# Reshaping a minibinder for a Photobacterium MutT-like protein

The binder covers a mixed surface on a MutT-like protein from Photobacterium, where strands and helices bearing charged side chains lie among loops with exposed aromatic and aliphatic ones. The binder is a helical protein of 94 residues. All structures and outcomes here are computed, and none has been checked at the bench.

Target: MSPRLSIRAVFYKDDKILLCKHHDDRGFWYITPGGGVEHGETLEDAFHREIKEEVGLQAEMGKVLCIRDLISDRQPTSYLPNHFHQVEIFVEGINPIFTHEPHKMDPAQIGYEWIKLDDLPSLLFFPSSLVDIFQHKNFSNIYLGHKL

Starting binder: GIEIIGDLIEMTRRILANVDDPEVDRLYREFEAAARRFIRALEDGAPQAEIDRANEEYSQAFIRLMEYMEANHGRSADRIYDVYGPLLDRQNNQ

A model of the two together, with the target as the first chain:
Amino acid sequence: MSPRLSIRAVFYKDDKILLCKHHDDRGFWYITPGGGVEHGETLEDAFHREIKEEVGLQAEMGKVLCIRDLISDRQPTSYLPNHFHQVEIFVEGINPIFTHEPHKMDPAQIGYEWIKLDDLPSLLFFPSSLVDIFQHKNFSNIYLGHKL
Amino acid sequence: GIEIIGDLIEMTRRILANVDDPEVDRLYREFEAAARRFIRALEDGAPQAEIDRANEEYSQAFIRLMEYMEANHGRSADRIYDVYGPLLDRQNNQ
């Protein structure tokens, strides 16, 4: 299975970050808007498609904030399927304008929410290893390597 | 722990409920069956070689499902992949 490329949008406003909210039997969990880059798309094409579908907004894509690998085979105690490899590119979102209701593609997604940065460490936020970076906007190192 | 496998089974099933394709149904059933054999091997404390074999069969069944989904149902494939990271994160924070 080839590495999956995904794009994630990071929107900040008034000491809050915009997250997609999900609910399952284990409770609520949160992830930045975004998803896989499809064949024939640029990163910017995927950015605009994903924020329109998941959040119902238009925005400008800003700079790349950070990049991480997610490689299941580097987690020998994992019970999730082996051979998963993803590269996630987190980009700045600028000047969001909410134009339409989101088109929910994931049955677990129940909406989106502006979350206070101070509350981020207390949430089930994915990826949890990057909470401190997003909370404090510390994007001095772009490539982070393999991070959960 | 082991409950993450059940979480993946259920989240994948929910996403695939929106997909009307008999081949997806077949591949999902193969994936679920392999996943439950892996769970059983773990719960029964099977020999490590049997656990490793069950793990690989489960992983390959997921790959077969996902390769078909990528080729034929790209948006739904994307949604399943988006669940994988959060589930892995949950397992490592337990």

Each variant is compared with the parent, the best design so far.

## p.Asp7Trp

Binder Asp7, in helix 1, forms a salt bridge with target Arg26. Judge p.Asp7Trp: does predicted binding drop?

Result: No, it holds steady. Tryptophan lies against Arg26, so aromatic packing may compensate for the lost charge pair. The parent stays.

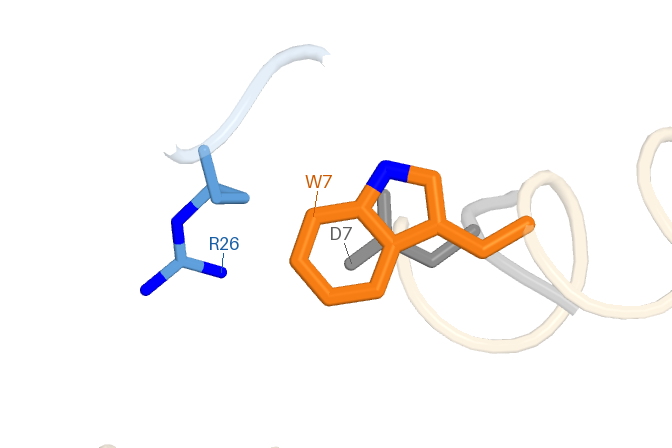
Binder p.Asp7Trp beside target Arg26, with the old side chain gray, the new one orange and the target blue. Here and below, any dashes link polar atoms that lie close in one sampled model; the text goes by what most predictions agree on, which may be fewer bonds.

## p.Met11Arg

Binder Met11, in helix 1, rests on target Ala108. Does p.Met11Arg show enhanced predicted affinity over the parent?

Result: No, it is comparable. Arginine forms a salt bridge with target Asp24, perhaps only repaying the cost of shedding water from both charges. It is not kept.

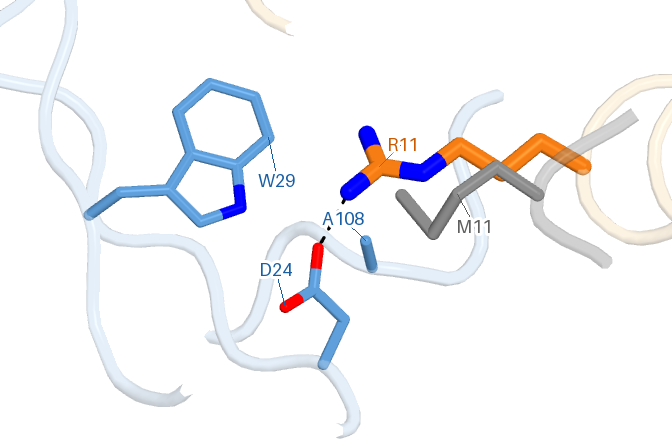
Binder p.Met11Arg with target Asp24, Trp29 and Ala108.

## p.Glu3Trp and p.Tyr84Met

Binder Glu3, in helix 1, grazes target Arg26. Binder Tyr84, in helix 4, nestles among target Ser72, Leu80, Pro81 and Phe84, hydrogen bonding to Ser72 and the Pro81 backbone. You need a binder at least as good as the parent. Is p.Glu3Trp with p.Tyr84Met predicted to clear that bar?

Result: Yes, it matches the parent, which stays. Tryptophan meets Arg26, while methionine retains contact with Pro81 and Phe84. The tyrosine's hydrogen bonds may be dispensable, although the replacements could offset each other.

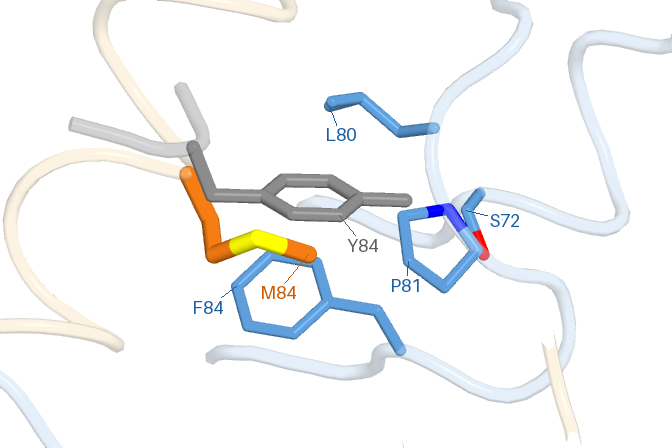
Binder p.Tyr84Met with target Ser72, Leu80, Pro81 and Phe84.

## p.Asn18Phe

Binder Asn18, in a loop, brushes target Pro107. Is p.Asn18Phe a predicted improvement?

Result: No, it is on par. Phenylalanine finds no lasting partner on the target, so its ring probably adds little buried surface. The parent stays.

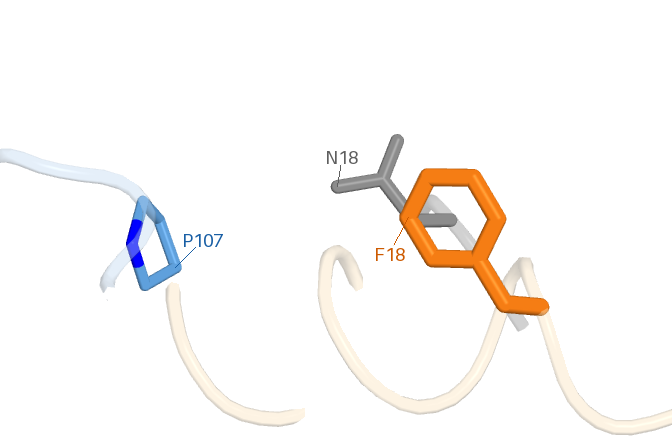
Binder p.Asn18Phe with target Pro107.

## p.Leu87Val

Binder Leu87, in helix 4, sits against target Leu80. Does p.Leu87Val enhance modelled binding?

Result: No, it reduces modelled binding, and leucine is retained. Valine still reaches Leu80, so the contacts do not clearly explain the loss. Its shorter, beta-branched side chain may fit less snugly or suit the helix less well.

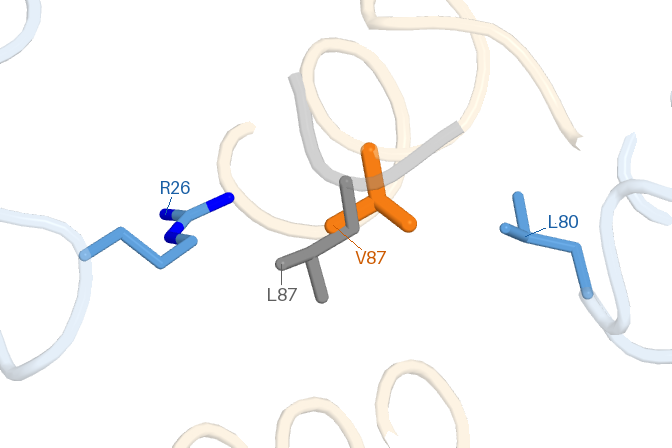
Binder p.Leu87Val with target Arg26 and Leu80.

## p.Glu56Thr

Binder Glu56, in helix 3, hydrogen bonds to target His83. Judge p.Glu56Thr: does computed binding drop?

Result: No, it holds steady. Threonine makes no persistent target contact, suggesting that the hydrogen bond contributes little. The parent is unchanged.

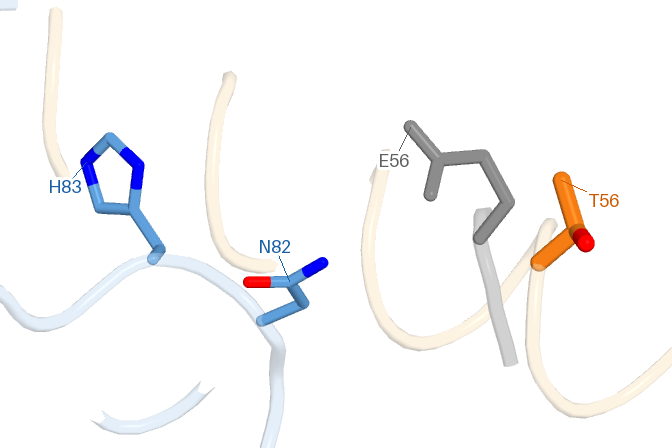
Binder p.Glu56Thr with target Asn82 and His83.

## p.Tyr84Ser

Binder Tyr84 fills the space between target Ser72, Leu80, Pro81 and Phe84. Does p.Tyr84Ser show enhanced predicted affinity?

Result: No, it is diminished, and tyrosine stays. Serine only skims Leu80. Since the variant containing methionine held level, this position probably needs nonpolar bulk more than a hydroxyl group.

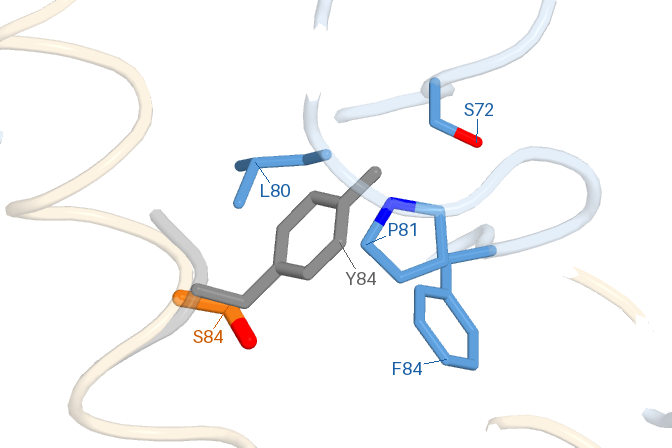
Binder p.Tyr84Ser with target Ser72, Leu80, Pro81 and Phe84.

## p.Tyr81Glu

Binder Tyr81, in helix 4, lies against target Met1, Arg4 and Phe84. You need to at least equal the parent. Is p.Tyr81Glu expected to do so?

Result: No, it falls far short and is discarded. The binder cannot be placed reliably on the target, so its new contacts are unknown. Plausibly, a smaller, charged side chain cannot replace the ring's broad packing surface, even with an arginine nearby.

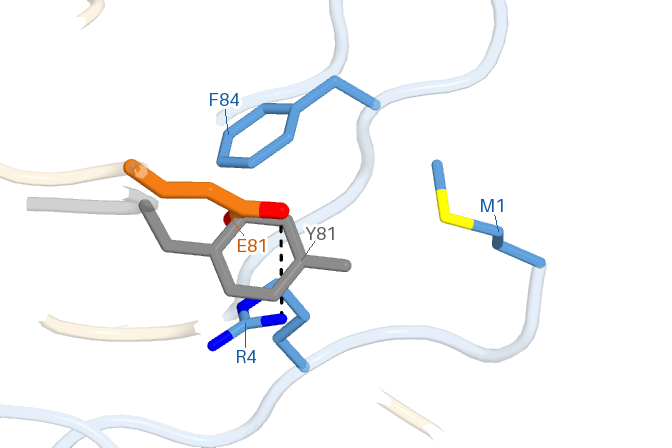
Binder p.Tyr81Glu with target Met1, Arg4 and Phe84.

## p.Asp82Met

Binder Asp82, in helix 4, forms salt bridges with target Arg4 and Arg8 but lies near the target's like-charged Glu54. Is p.Asp82Met a predicted improvement?

Result: No, it is on par, and the parent stays. Methionine makes only glancing contacts, including with target Arg8, Ile31 and Glu54. Relief from repulsion may balance the lost attraction.

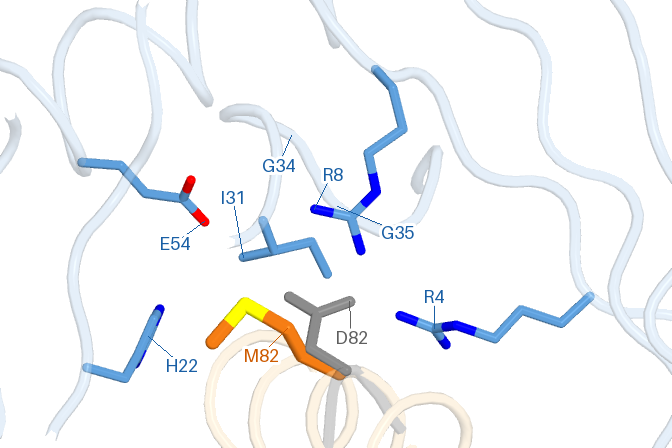
Binder p.Asp82Met with target Arg4, Arg8, His22, Ile31 and Glu54.

## p.Asp78Trp

Binder Asp78, in helix 4, holds target Arg4 through a salt bridge and a backbone hydrogen bond, close to target Glu50. Does p.Asp78Trp enhance modelled binding?

Result: No, it is essentially unaltered. Tryptophan spreads over target Arg4, Gly36, Val37 and Glu38, while binder Glu70 replaces binder Asp82 as a partner for Arg4. These gains and losses may cancel. The parent stays.

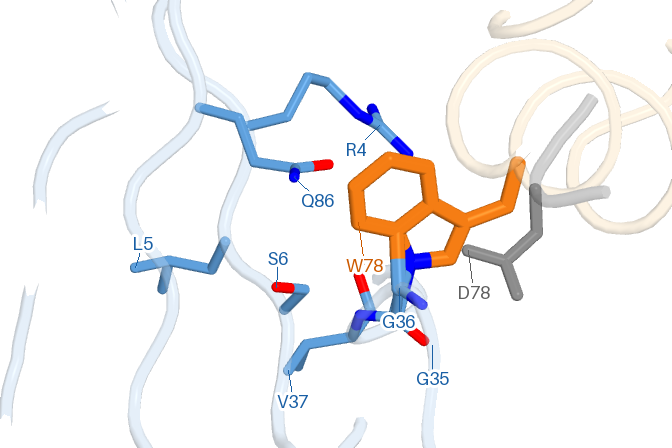
Binder p.Asp78Trp with target Arg4, Gly35, Gly36 and Val37.

## p.Glu56Ser

Binder Glu56 still hydrogen bonds to target His83 in the parent. Judge p.Glu56Ser: does predicted binding fall?

Result: No, it stays level. Like threonine, serine has no stable target contact, again suggesting that this position matters little. It is not carried forward.

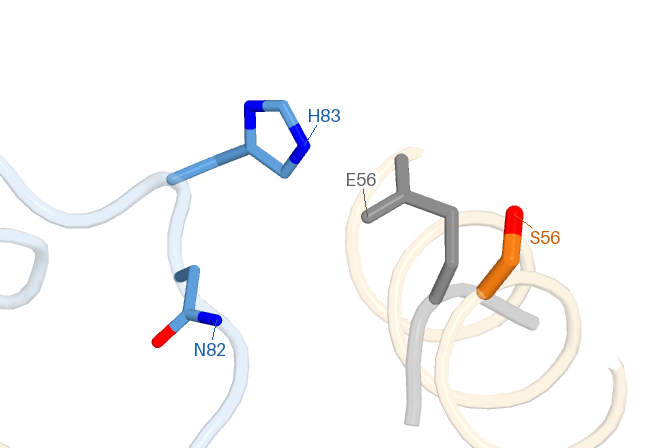
Binder p.Glu56Ser with target Asn82 and His83.

## p.Gly85Glu and p.Asn92Gln

In binder helix 4, Gly85 lightly touches target Leu70, and Asn92 rests on target Leu148. Does p.Gly85Glu with p.Asn92Gln show enhanced computed affinity?

Result: No, it is comparable, and neither is kept. Glutamine stays on Leu148. Glutamate leans on Leu70, forms salt bridges with target Arg8 and Arg68 and hydrogen bonds to target Gln86. It also approaches target Glu88, and binder Arg90 loses its bridge to target Asp24, which may offset those gains.

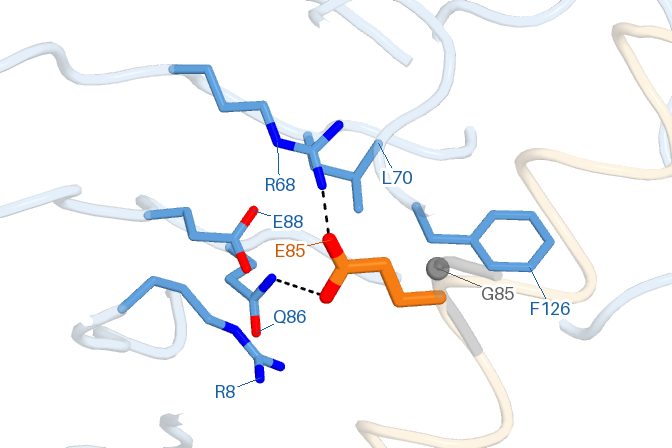
Binder p.Gly85Glu with target Arg8, Arg68, Leu70, Gln86 and Glu88.

## p.Gln94Glu

Binder Gln94, in the loop ending the chain, just reaches target Arg26. You need a binder no worse than the parent. Is p.Gln94Glu predicted to qualify?

Result: Yes, it surpasses the parent and takes its place. Glutamate has no consistent target contact in this model, leaving the gain unexplained, though attraction to Arg26 is plausible. Binder Arg90 now lies against Arg26, but also does so in variants that fail to improve.

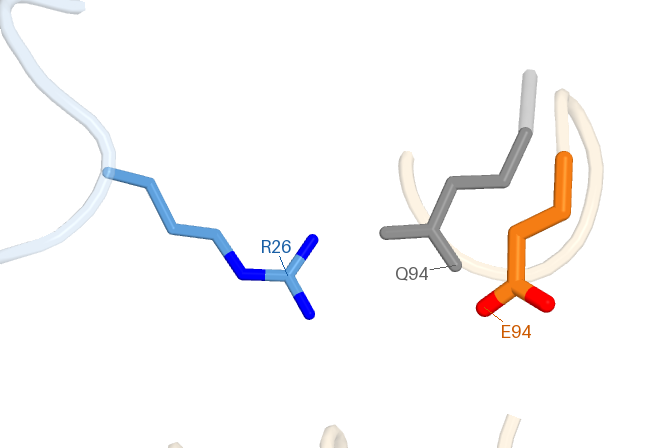
Binder p.Gln94Glu with target Arg26.

## p.Ile15Val and p.Pro86Tyr

Binder Ile15, in helix 1, contacts target Pro107, and binder Pro86, in helix 4, sits against target Trp29 and Phe126. Is p.Ile15Val with p.Pro86Tyr a predicted improvement over the new parent?

Result: Yes, a large one, and both are carried forward. Valine only grazes target Asp106 and Pro107. Tyrosine keeps both aromatic neighbors and adds packing and a hydrogen bond with target Asp24. Its ring and hydroxyl seem suited to this patch, and removing proline may steady the helix, but neither replacement is tested alone.

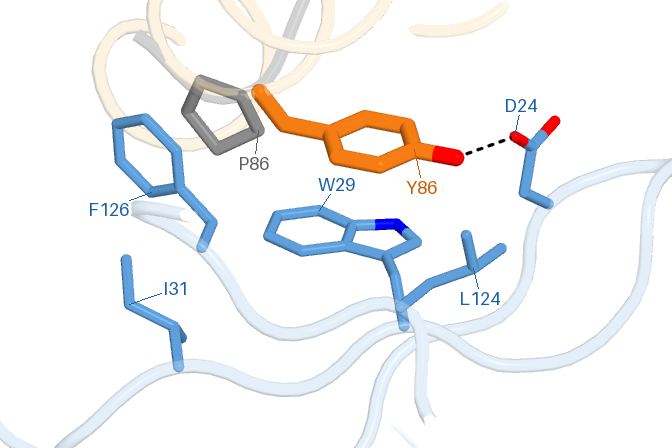
Binder p.Pro86Tyr with target Asp24, Trp29 and Phe126.

## p.Ile63Phe

Binder Ile63, in helix 3, touches target Met1 and His83. Does p.Ile63Phe enhance predicted binding?

Result: No, it is about the same, and the parent stays. Phenylalanine keeps Met1 and trades His83 for target Pro81 and Phe84, while binder Tyr81 loses contact with Met1. The larger ring may simply redistribute packing.

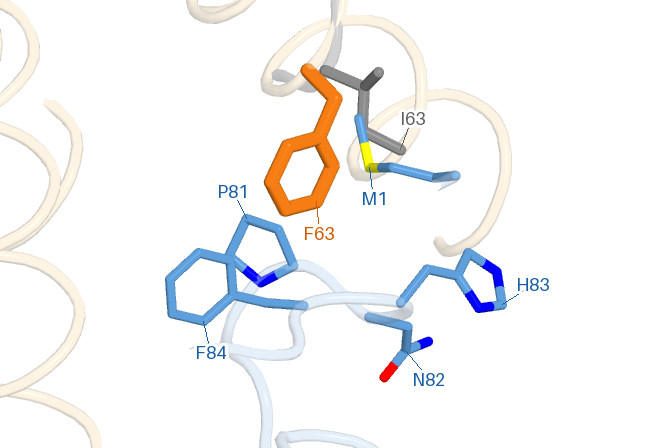
Binder p.Ile63Phe with target Met1, Pro81, His83 and Phe84.

## What the target wants

The best design carries p.Ile15Val, p.Pro86Tyr and p.Gln94Glu, and is predicted to bind far better than the start. Its interface is modelled with confidence and includes a salt bridge from binder Glu94 to target Arg26.

Final binder: GIEIIGDLIEMTRRVLANVDDPEVDRLYREFEAAARRFIRALEDGAPQAEIDRANEEYSQAFIRLMEYMEANHGRSADRIYDVYGYLLDRQNNE

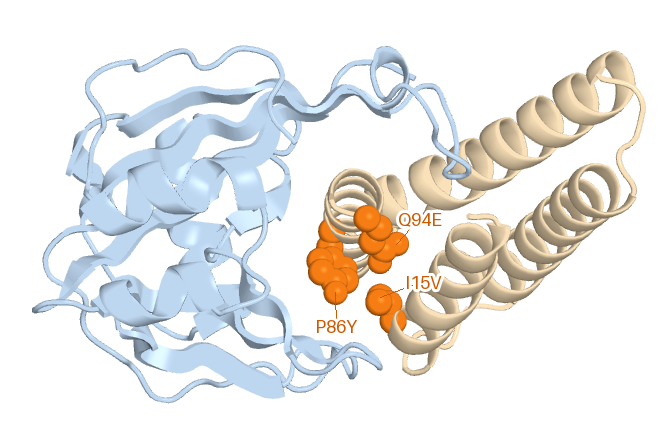
The final complex, with the target pale blue, the binder pale orange and side chains that differ from the start as orange spheres.

The predictions favor substantial packing side chains along binder helix 4: tyrosine at 81 against target Met1, Arg4 and Phe84, tyrosine or possibly methionine at 84 against target Pro81 and Phe84, and leucine at 87 against target Leu80. They also favor an acidic binder residue at 94, and tyrosine at 86 together with valine at 15. Binder helices 1 to 3 surround target Tyr79 to Pro81, although those contacts go largely untested.

The changes to avoid, by these predictions, are glutamate at binder position 81, serine at 84 and valine at 87. Binder positions 7, 11, 18, 56, 63, 78 and 82 tolerate the replacements tried without benefiting, so an extra ring or salt bridge is not by itself a reason to expect tighter binding.